Designing an antibody Fv against the IS66 accessory protein TnpB

A protein surface rich in charged side chains and exposed loop backbone is already well served by water. A binder must replace the hydrogen bonds it displaces, find partners for the charges it covers, and reach whatever nonpolar surface lies between them. That is the problem posed by this site on TnpB, an accessory protein of the bacterial IS66 family of insertion sequences.

The target sequence is: MLSPTAHVQIYIAVDAVDMRKGFDGLAAVVRQQLRREPMSGELFVFLNRHRDRVKILYWDRSGWVIFYKRLERGSFKLPARPEPGQRALQLDAAELALLLEGIDLADAKRRPRWVPGSRRGALDPRANA

The starting Fv is: VH: EVQLQQSGPVLVKPGASVKISCKASGYTFTDDNMHWVRQSNGKSLEWIGRIYLGDGETSYKHNFKDKASLTVDKSSSTAYMELHSLTSEDSAVYYCARRAGLYWGQGTTLTVSS VL: QAVVTQESALTTSPGETVTLTCRSSTGAITPLNNANWVQEKPDHLFTGLIAGTIDRVPGVPARFSGSLIGDKAALTITGAQTEDEAIYFCALIYRRAWVFGGGTKLTVL

Co-folded model of the target and the binder:
């Protein structure tokens, strides 16, 4: 399970990426589209077009890491609705954890679908920052 | 095309509350944020907060958290800002804006005077 | 508490290129600050010019462009026109809150 420290900066790209991109392909997206350093130790989160797959690229001191998850049901949602022209959104660790849970059909009656944009205030402890 | 029509100018005494409306037309109301901004003392702009029109979720600039309350009525395509415990320092022109400032309402002048 | 700083006033002439800047008290401006530029003309007429640091709003004349220059966001008017005389505000996002600069009064003589 991916468990970033509270101090790690986490960014999710607004635009979908092709999940065939590996380490170098995703690092190029970070440099070119987000204008950040992919070897910084920050976490860079990418969704595919259908939003059923997530890749997280980061550099740990020992090498490149890609965390890759596919939801069997439902879809990943951006944690907030981006403003016009926004290319990435910043997350905290709690928001990343909520993103990664996705939708579980077995829990559909008992807990809400993970929908960061439509319920940000309820799911974001920092809405008034 | 897209228009944001705000309620008219308001003159009130200190301590009062006021509710400013912002009616949207010519566009889908519910899939956007509505931002509220004020302009006081000649030219300064201050962001007050925003409301997501789809579910009414709000966020506020810290210093406006107890001053402003944002709501939405989807059936009338109208967003509201209520301002509380008004003082002369709250005298300003208040704007609604959508699409991160792409479209602005015409402004509502608020005068707080004894 | 972030402070967004702009030139208080600039003067240019018709046909000249002028660049307005926007600086953050928290450090270098990046694409994550999502710099927006808004024009205020007389009678409180506000028009969005640039969203997302570089994206010209549809219908805005091509002479307006947004960029990052060094640590700052910039609005460049290439070939200024007399109708460009206005007040220009920069706004930056810090996480989920917008902060406006003090505005730059552009005079076109």
């Amino acid at each position: 399970m991916l468990s970033p420290t509270a101090h790690v900066q986490i960014y999710i790209a607004v635009d979908a990426v092709d999940m065939r991109k590996g380490f170098d392909g995703l690092a190029a997206v970070v440099r070119q589209q987000l204008r950040r350093e992919p070897m910084s130790g920050e976490l860079f989160v990418f969704l595919n077009r259908h939003r059923d797959r997530v890749k997280i690229l980061y550099w740990d001191r020992s090498g490149w890491v890609i965390f890759y998850k596919r939801l069997e049901r439902g879809s990943f949602k951006l944690p907030a609705r981006p403003e016009p022209g926004q290319r990435a959104l910043q997350l905290d660790a709690a928001e990343l954890a909520l993103l990664l849970e996705g939708i579980d059909l077995a829990d559909a009656k008992r807990r809400p679908r993970w929908v960061p944009g439509s319920r940000r205030g309820a799911l974001d402890p920092r809405a008034n920052a | 095309e897209v228009q944001l029509q705000q309620s008219g100018p308001v003159l009130v005494k200190p301590g009062a509350s006021v509710k400013i409306s912002c009616k949207a037309s010519g566009y889908t109301f519910t899939d956007d944020n509505m931002h509220w901004v004020r302009q006081s003392n000649g030219k300064s702009l201050e962001w007050i907060g925003r409301i997501y029109l789809g579910d009414g979720e709000t966020s506020y600039k810290h210093n406006f958290k107890d001053k402003a309350s944002l709501t939405v009525d989807k059936s009338s395509s109208t967003a509201y800002m209520e301002l509380h415990s008004l003082t002369s320092e709250d005298s300003a022109v208040y704007y609604c804006a959508r699409r991160a400032g792409l479209y602005w309402g015409q402004g509502t002048t608020l005068t707080v005077s004894s | 508490q972030a402070v967004v700083t702009q030139e208080s006033a600039l003067t240019t002439s018709p046909g000249e290129t002028v660049t307005l800047t926007c600086r953050s008290s928290t450090g270098a401006i990046t694409p994550l600050n999502n710099a927006n530029w808004v024009q205020e003309k007389p009678d409180h007429l506000f028009t969005g010019l640039i969203a997302g640091t570089i994206d010209r709003v549809p219908g805005v004349p091509a002479r307006f462009s947004g960029s990052l220059i060094g640590d700052k966001a910039a609005l460049t008017i290439t070939g200024a026109q007399t109708e460009d005389e206005a007040i220009y505000f920069c706004a930056l996002i810090y996480r989920r809150a917008w902060v406006f600069g003090g505005g730059t009064k552009l005079t076109v003589l």

Residues are numbered sequentially along each chain, without an antibody numbering scheme, and binder residues are called heavy or light. All interfaces here are computer models, and all effects on binding are predictions drawn from them, not measurements.

The site centres on a target loop running from Ala80 to Arg87. It extends along the following strand to Glu95 and also takes in Tyr11 and the stretch from Gln33 to Arg36. Each variant is compared with the parent sequence, meaning the best design up to that point.

1. The first variant combines light Leu32→Tyr in CDR-L1 with light Arg96→Lys in CDR-L3. Light Leu32 rests against target Tyr11, Arg36 and Ala88, while light Arg96 forms a salt bridge with target Glu95. The variant ranks far worse, and the parent sequence stays. No reliable binding arrangement emerges, so there are no new contacts to interpret. Tyrosine may be too bulky, or lysine too short, but the pair cannot separate these possibilities.

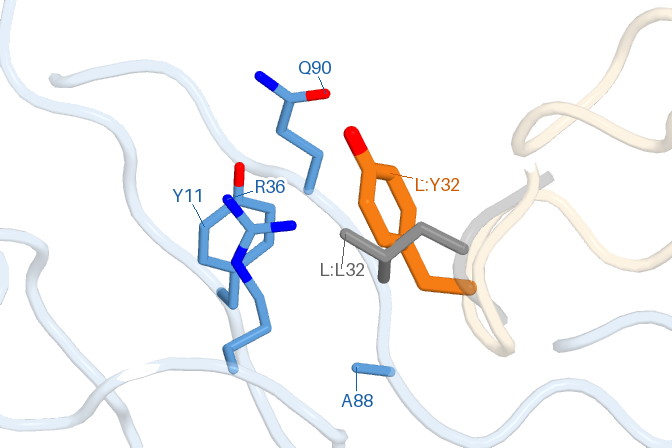
Light Leu32→Tyr, laid onto the earlier pose near target Tyr11, Arg36, Ala88 and Gln90, with the old side chain gray, the new one orange and the target's residues blue. Here and below, any dashes link polar atoms that lie close in one sampled model; the text follows the consensus of the predictions, so the two can differ.

2. Heavy Asn33→Tyr changes a CDR-H1 residue that only grazes target Arg81 and Glu83. This ranks better and becomes the parent sequence. The tyrosine lies against target Arg81 and hydrogen-bonds to its backbone. Salt bridges also appear from heavy Arg50 to target Glu83 and from heavy Glu57 to target Arg81, although heavy Ala100 loses touch with target Glu83. The longer side chain probably closes a gap, offering the loop both a flat surface and a polar tip.

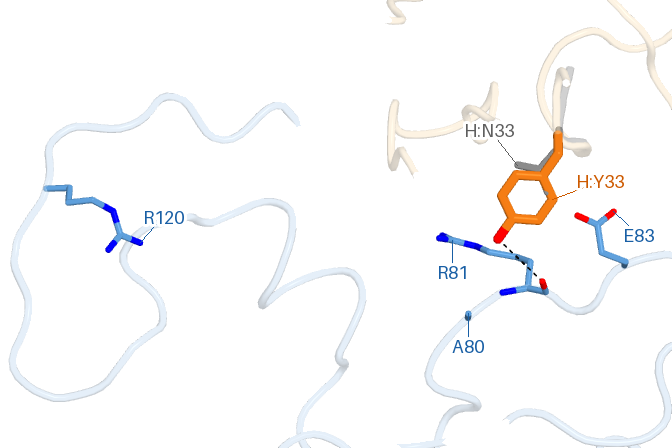
Heavy Asn33→Tyr beside target Ala80, Arg81, Glu83 and Arg120.

3. Nearby, heavy His35→Asn replaces a residue that hydrogen-bonds to target Glu83. The result ranks worse and is set aside. Asparagine makes only marginal contact with the glutamate, which now also lies close to the like charge of heavy Asp32. An amide can donate a hydrogen bond, but this one seems to lack the reach of the histidine ring.

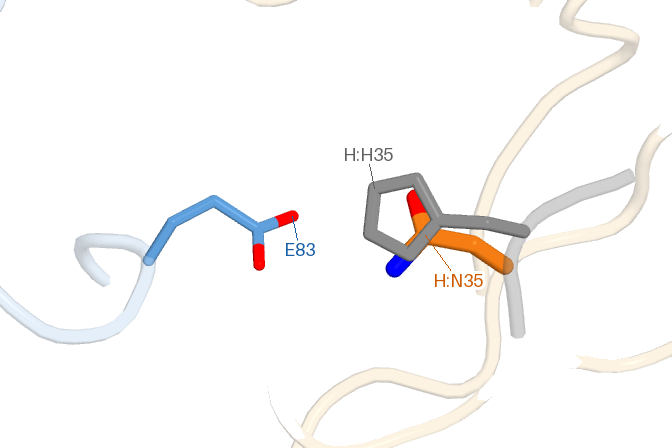
Heavy His35→Asn with target Glu83.

4. Heavy Tyr33→Gln is paired with light Gly52→Tyr in CDR-L2. The tyrosine being replaced holds target Arg81 by its side chain and backbone, and the glycine skims target Pro84, Gly85 and Arg87. Together they rank far worse, leaving the parent sequence unchanged. The model finds no trustworthy placement for the Fv. Losing a useful ring and adding a large one where the loop passes close are both plausible causes.

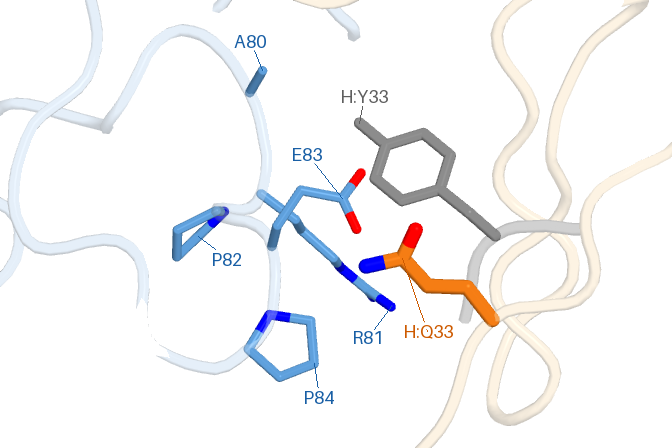
Heavy Tyr33→Gln alongside the target segment from Ala80 to Pro84.

5. Heavy Tyr33→Phe removes just the hydroxyl from the residue that hydrogen-bonds to the backbone of target Arg81. It ranks worse, so tyrosine stays. Phenylalanine still contacts target Arg81 and also meets Glu83, but the backbone bond passes to heavy Arg50, and light Asn34 loses its hold on target Gln86. The comparison suggests that the hydroxyl helps position the loop in a way that the ring alone cannot.

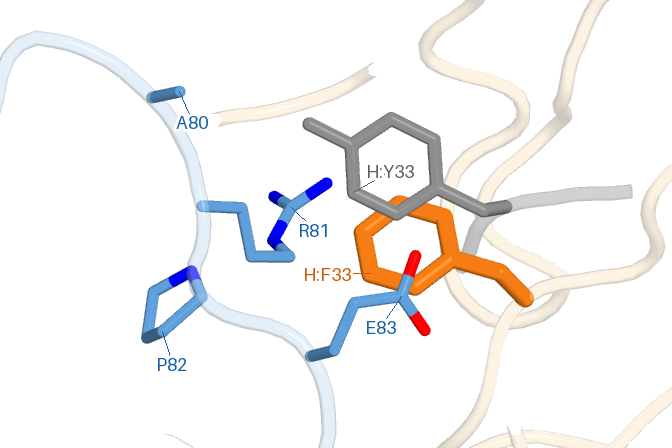
Heavy Tyr33→Phe next to target Ala80, Arg81, Pro82 and Glu83.

6. The next variant carries heavy Tyr52→Trp in CDR-H2 and light Arg95→Tyr in CDR-L3. Heavy Tyr52 leans on target Arg81, and light Arg95 makes salt bridges with target Asp92 and Glu95. The pair ranks better, and both replacements enter the parent sequence. Tryptophan keeps the contact with target Arg81. The new tyrosine hydrogen-bonds to the same acids that arginine reached, while also lying against target Gln90 and Leu91. Exposed salt bridges often contribute little because water competes for the charges, so trading them for hydrogen bonds plus packing may help. The broader tryptophan ring could equally be responsible.

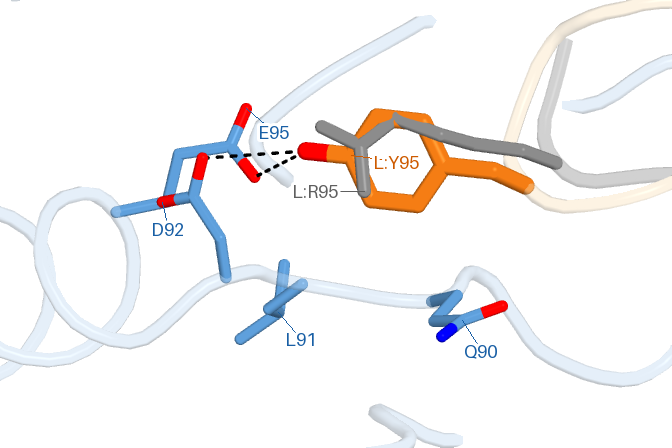
Light Arg95→Tyr among target Gln90, Leu91, Asp92 and Glu95.

7. Light Arg96→Lys is now tested alone. In this parent sequence the arginine contacts target Ala80, hydrogen-bonds to the backbone of target Gln90 and pairs with target Glu95. Lysine ranks worse and is not kept. It preserves only the salt bridge, and the Fv settles into a different position. Charge therefore seems to be just part of the job, since arginine's broad guanidinium group can serve several partners at once. The penalty is smaller than in variant 1, hinting that light Tyr32 adds to the damage there, though the parent sequences differ.

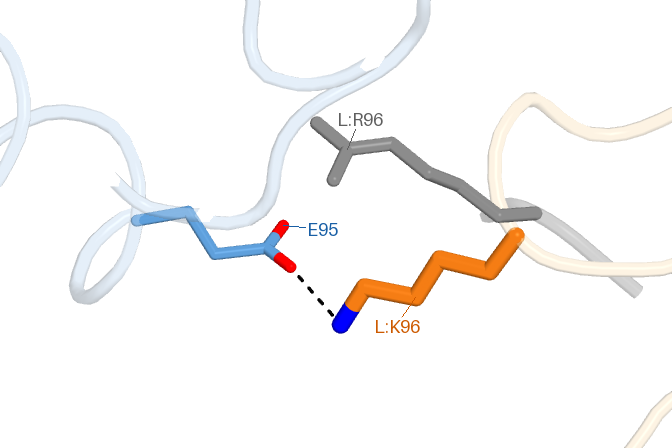
Light Arg96→Lys with target Glu95, the old binder laid onto the new pose.

8. Light Tyr95→Val puts a small, branched residue in place of the ring that contacts target Gln90 and Leu91 and hydrogen-bonds to Asp92 and Glu95. The variant ranks far worse, and tyrosine is retained. Valine touches target Pro79, Leu89 and Gln90 in a displaced complex, where light Asn34 loses its bonds to the target loop's backbone. Unlike either arginine or tyrosine, valine is short and has nothing to offer the acids, which probably explains why the arrangement changes.

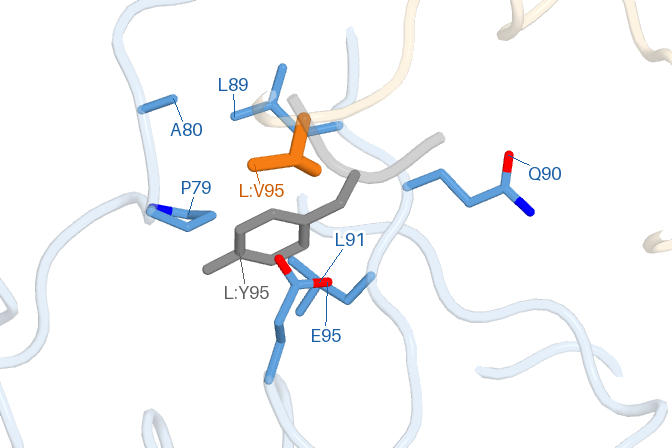
Light Tyr95→Val near target Pro79, Leu89, Gln90, Leu91 and Glu95, with the old binder laid onto the new pose.

9. Heavy Asp31→Gln removes a negative charge from a CDR-H1 position with no consistent target contact. The ranking is about the same, and the parent sequence keeps aspartate. Glutamine finds no lasting partner either, as would be expected of a position that mainly faces solvent.

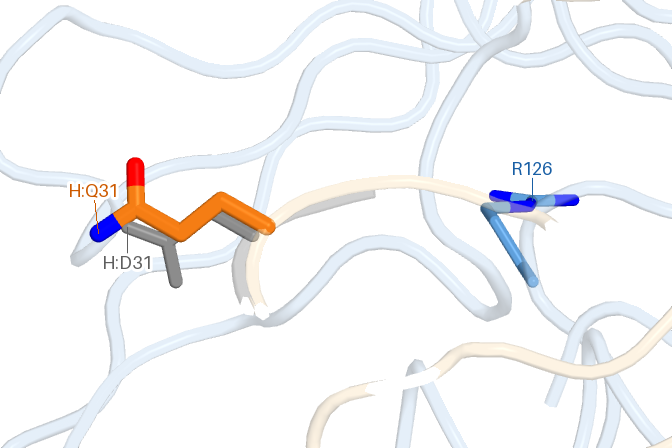
Heavy Asp31→Gln, shown with target Arg126.

10. Light Leu32→Val shortens the side chain that sits against target Tyr11, Arg36 and Ala88. It ranks better and is carried forward. Valine keeps target Tyr11 and Arg36 and meets Leu34 in place of Ala88. Light Thr30 now contacts and hydrogen-bonds to target Arg36, and light Tyr95 gains a backbone hydrogen bond with target Gln90, though light Asn34 loses its bond to target Gln86. The smaller residue plausibly lets CDR-L1 sit closer, so its neighbours share in the benefit.

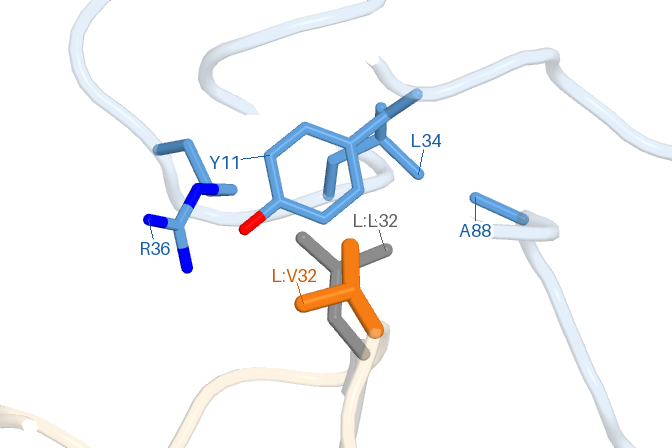
Light Leu32→Val among target Tyr11, Leu34, Arg36 and Ala88.

11. Light Val32→Leu is combined with light Ile54→Gln in CDR-L2. The valine contacts target Tyr11, Leu34 and Arg36, whereas the isoleucine only brushes target Arg87. This combination ranks worse, and neither replacement is adopted. Leucine returns to its former partners, and glutamine has no regular contact. Light Pro31 parts from target Leu34, and light framework residue Leu68 from target Arg35. This agrees with the preference for valine in variant 10, although glutamine may contribute too.

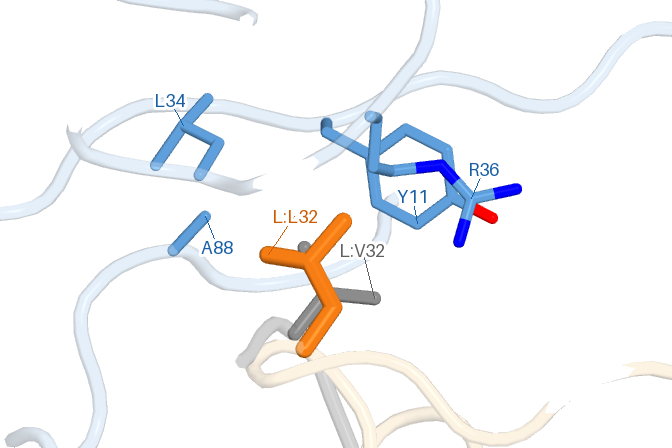
Light Val32→Leu with target Tyr11, Leu34, Arg36 and Ala88.

12. Heavy Gly101→Leu in CDR-H3 accompanies light Pro31→Leu in CDR-L1. The glycine has no persistent contact with the target, and the proline rests on target Leu34 and Arg35. The variant ranks better and becomes the parent sequence. Light Leu31 keeps those contacts, reaches target Arg87 and forms a backbone-to-backbone hydrogen bond with target Leu34. Light Gly52 also gains a backbone hydrogen bond with target Arg87. Replacing proline frees a backbone NH and relaxes a conformational constraint, which may permit the closer fit. Heavy Leu101 stays clear of the target, but an indirect effect on CDR-H3 is possible, since heavy Ala100 regains contact with target Glu83.

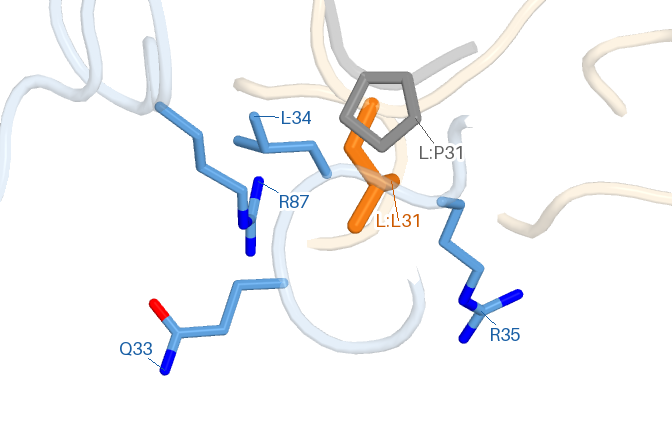
Light Pro31→Leu beside target Gln33, Leu34, Arg35 and Arg87, with the old binder laid onto the new pose.

13. Light Asn34→Val alters a CDR-L1 residue that, in the current parent sequence, lies against target Gln86 and again hydrogen-bonds to its backbone. Valine ranks worse and is dropped. It still touches the glutamine, but its side chain cannot hydrogen-bond. Target Arg87 also loses its bond with light Gly52 and its salt bridge with light Asp55. The amide probably helps hold this end of the loop where CDR-L2 can reach it.

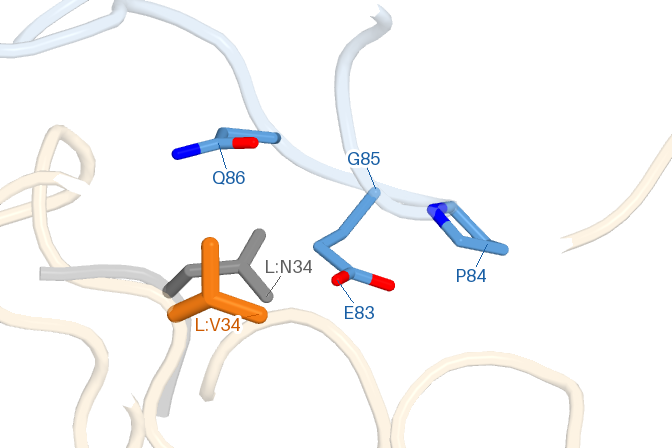
Light Asn34→Val alongside target Glu83, Pro84, Gly85 and Gln86.

14. Light Leu31→Gln is made together with light Arg96→Trp. The leucine contacts target Leu34, Arg35 and Arg87 and shares a backbone bond with the first, while the arginine touches target Ala80 and pairs with Glu95. The outcome ranks far worse, so the parent sequence stands. The Fv moves, tryptophan finds no stable partner, and glutamine retains only its packing against target Leu34 and Arg35. The links from CDR-L2 to target Arg87 disappear as well. Glutamine also has a backbone NH, so that feature alone does not guarantee the bond. Losing the arginine is a likely cause, given variant 7, but the effects cannot be apportioned.

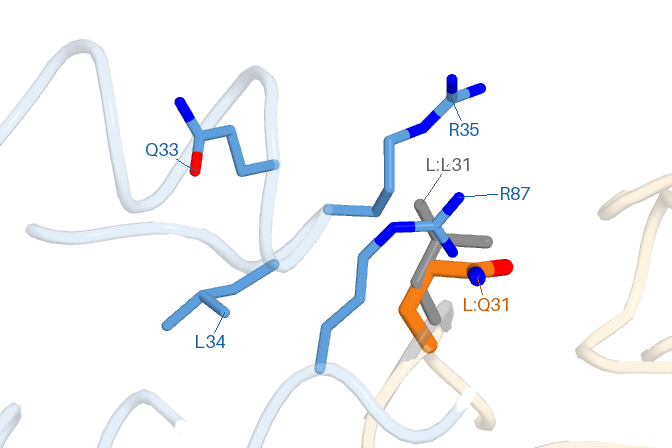
Light Leu31→Gln near target Gln33, Leu34, Arg35 and Arg87.

15. Heavy Tyr27→Ser in CDR-H1 is paired with heavy Arg99→Ile in CDR-H3. The tyrosine makes no sustained target contact, and the arginine now only just reaches target Pro84. This variant ranks level with the parent sequence, which is kept. Serine remains away from the target, while isoleucine settles against target Pro84 and heavy Ala100 loses target Glu83. The gain and loss may cancel, or both may matter little.

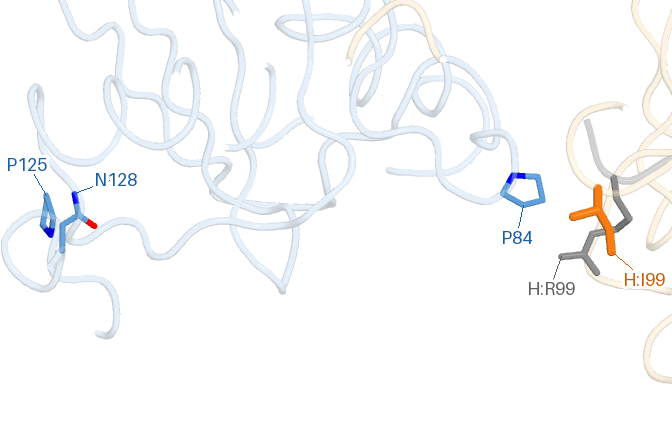
Heavy Arg99→Ile with target Pro84, Pro125 and Asn128.

The best design overall is variant 12. It carries heavy Asn33→Tyr, Tyr52→Trp and Gly101→Leu, along with light Pro31→Leu, Leu32→Val and Arg95→Tyr. It ranks far better than the starting Fv, and its interface is predicted with confidence.

Its sequence is: VH: EVQLQQSGPVLVKPGASVKISCKASGYTFTDDYMHWVRQSNGKSLEWIGRIWLGDGETSYKHNFKDKASLTVDKSSSTAYMELHSLTSEDSAVYYCARRALLYWGQGTTLTVSS VL: QAVVTQESALTTSPGETVTLTCRSSTGAITLVNNANWVQEKPDHLFTGLIAGTIDRVPGVPARFSGSLIGDKAALTITGAQTEDEAIYFCALIYYRAWVFGGGTKLTVL

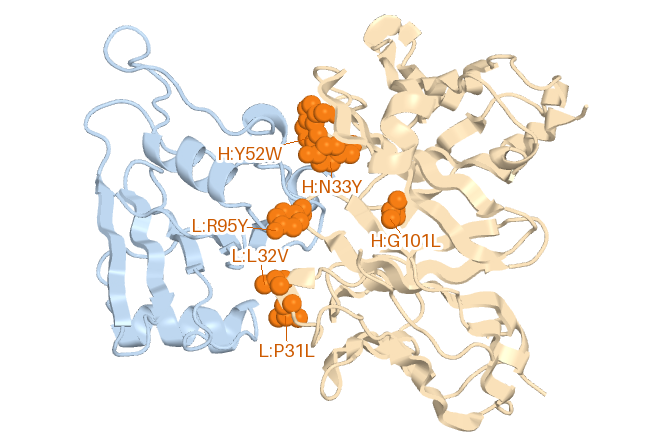
The whole final complex, with the target pale blue, the binder pale orange and the side chains that differ from the start shown as orange spheres.

On the heavy chain, the predictions favor aromatic surface against target Arg81 and well-placed polar partners for target Glu83. Heavy position 33 wants tyrosine, hydroxyl included, and heavy position 35 prefers histidine to the shorter asparagine. Heavy Trp52 and Asp55 complete the surroundings of the arginine, while heavy Arg50 and light Trp98 engage the glutamate.

On the light chain, they favor a compact valine at position 32 beside target Tyr11, Leu34 and Arg36, and leucine at position 31, although that leucine is never tested alone. Light Asn34 supplies an amide for the backbone of target Gln86, with light Gly52 and Asp55 holding the adjacent Arg87. The target stretch from Gln90 to Glu95 is best met by a long side chain with a polar tip at light position 95, here tyrosine, and by arginine at light position 96.

The predictions argue against replacements that keep a residue's charge or rough shape while giving up its hydrogen bonds, and against a short nonpolar residue at light position 95. Bulky rings at light positions 32, 52 and 96 deserve caution, though each appears only alongside another replacement. Heavy positions 27, 31 and 99 seem comparatively tolerant.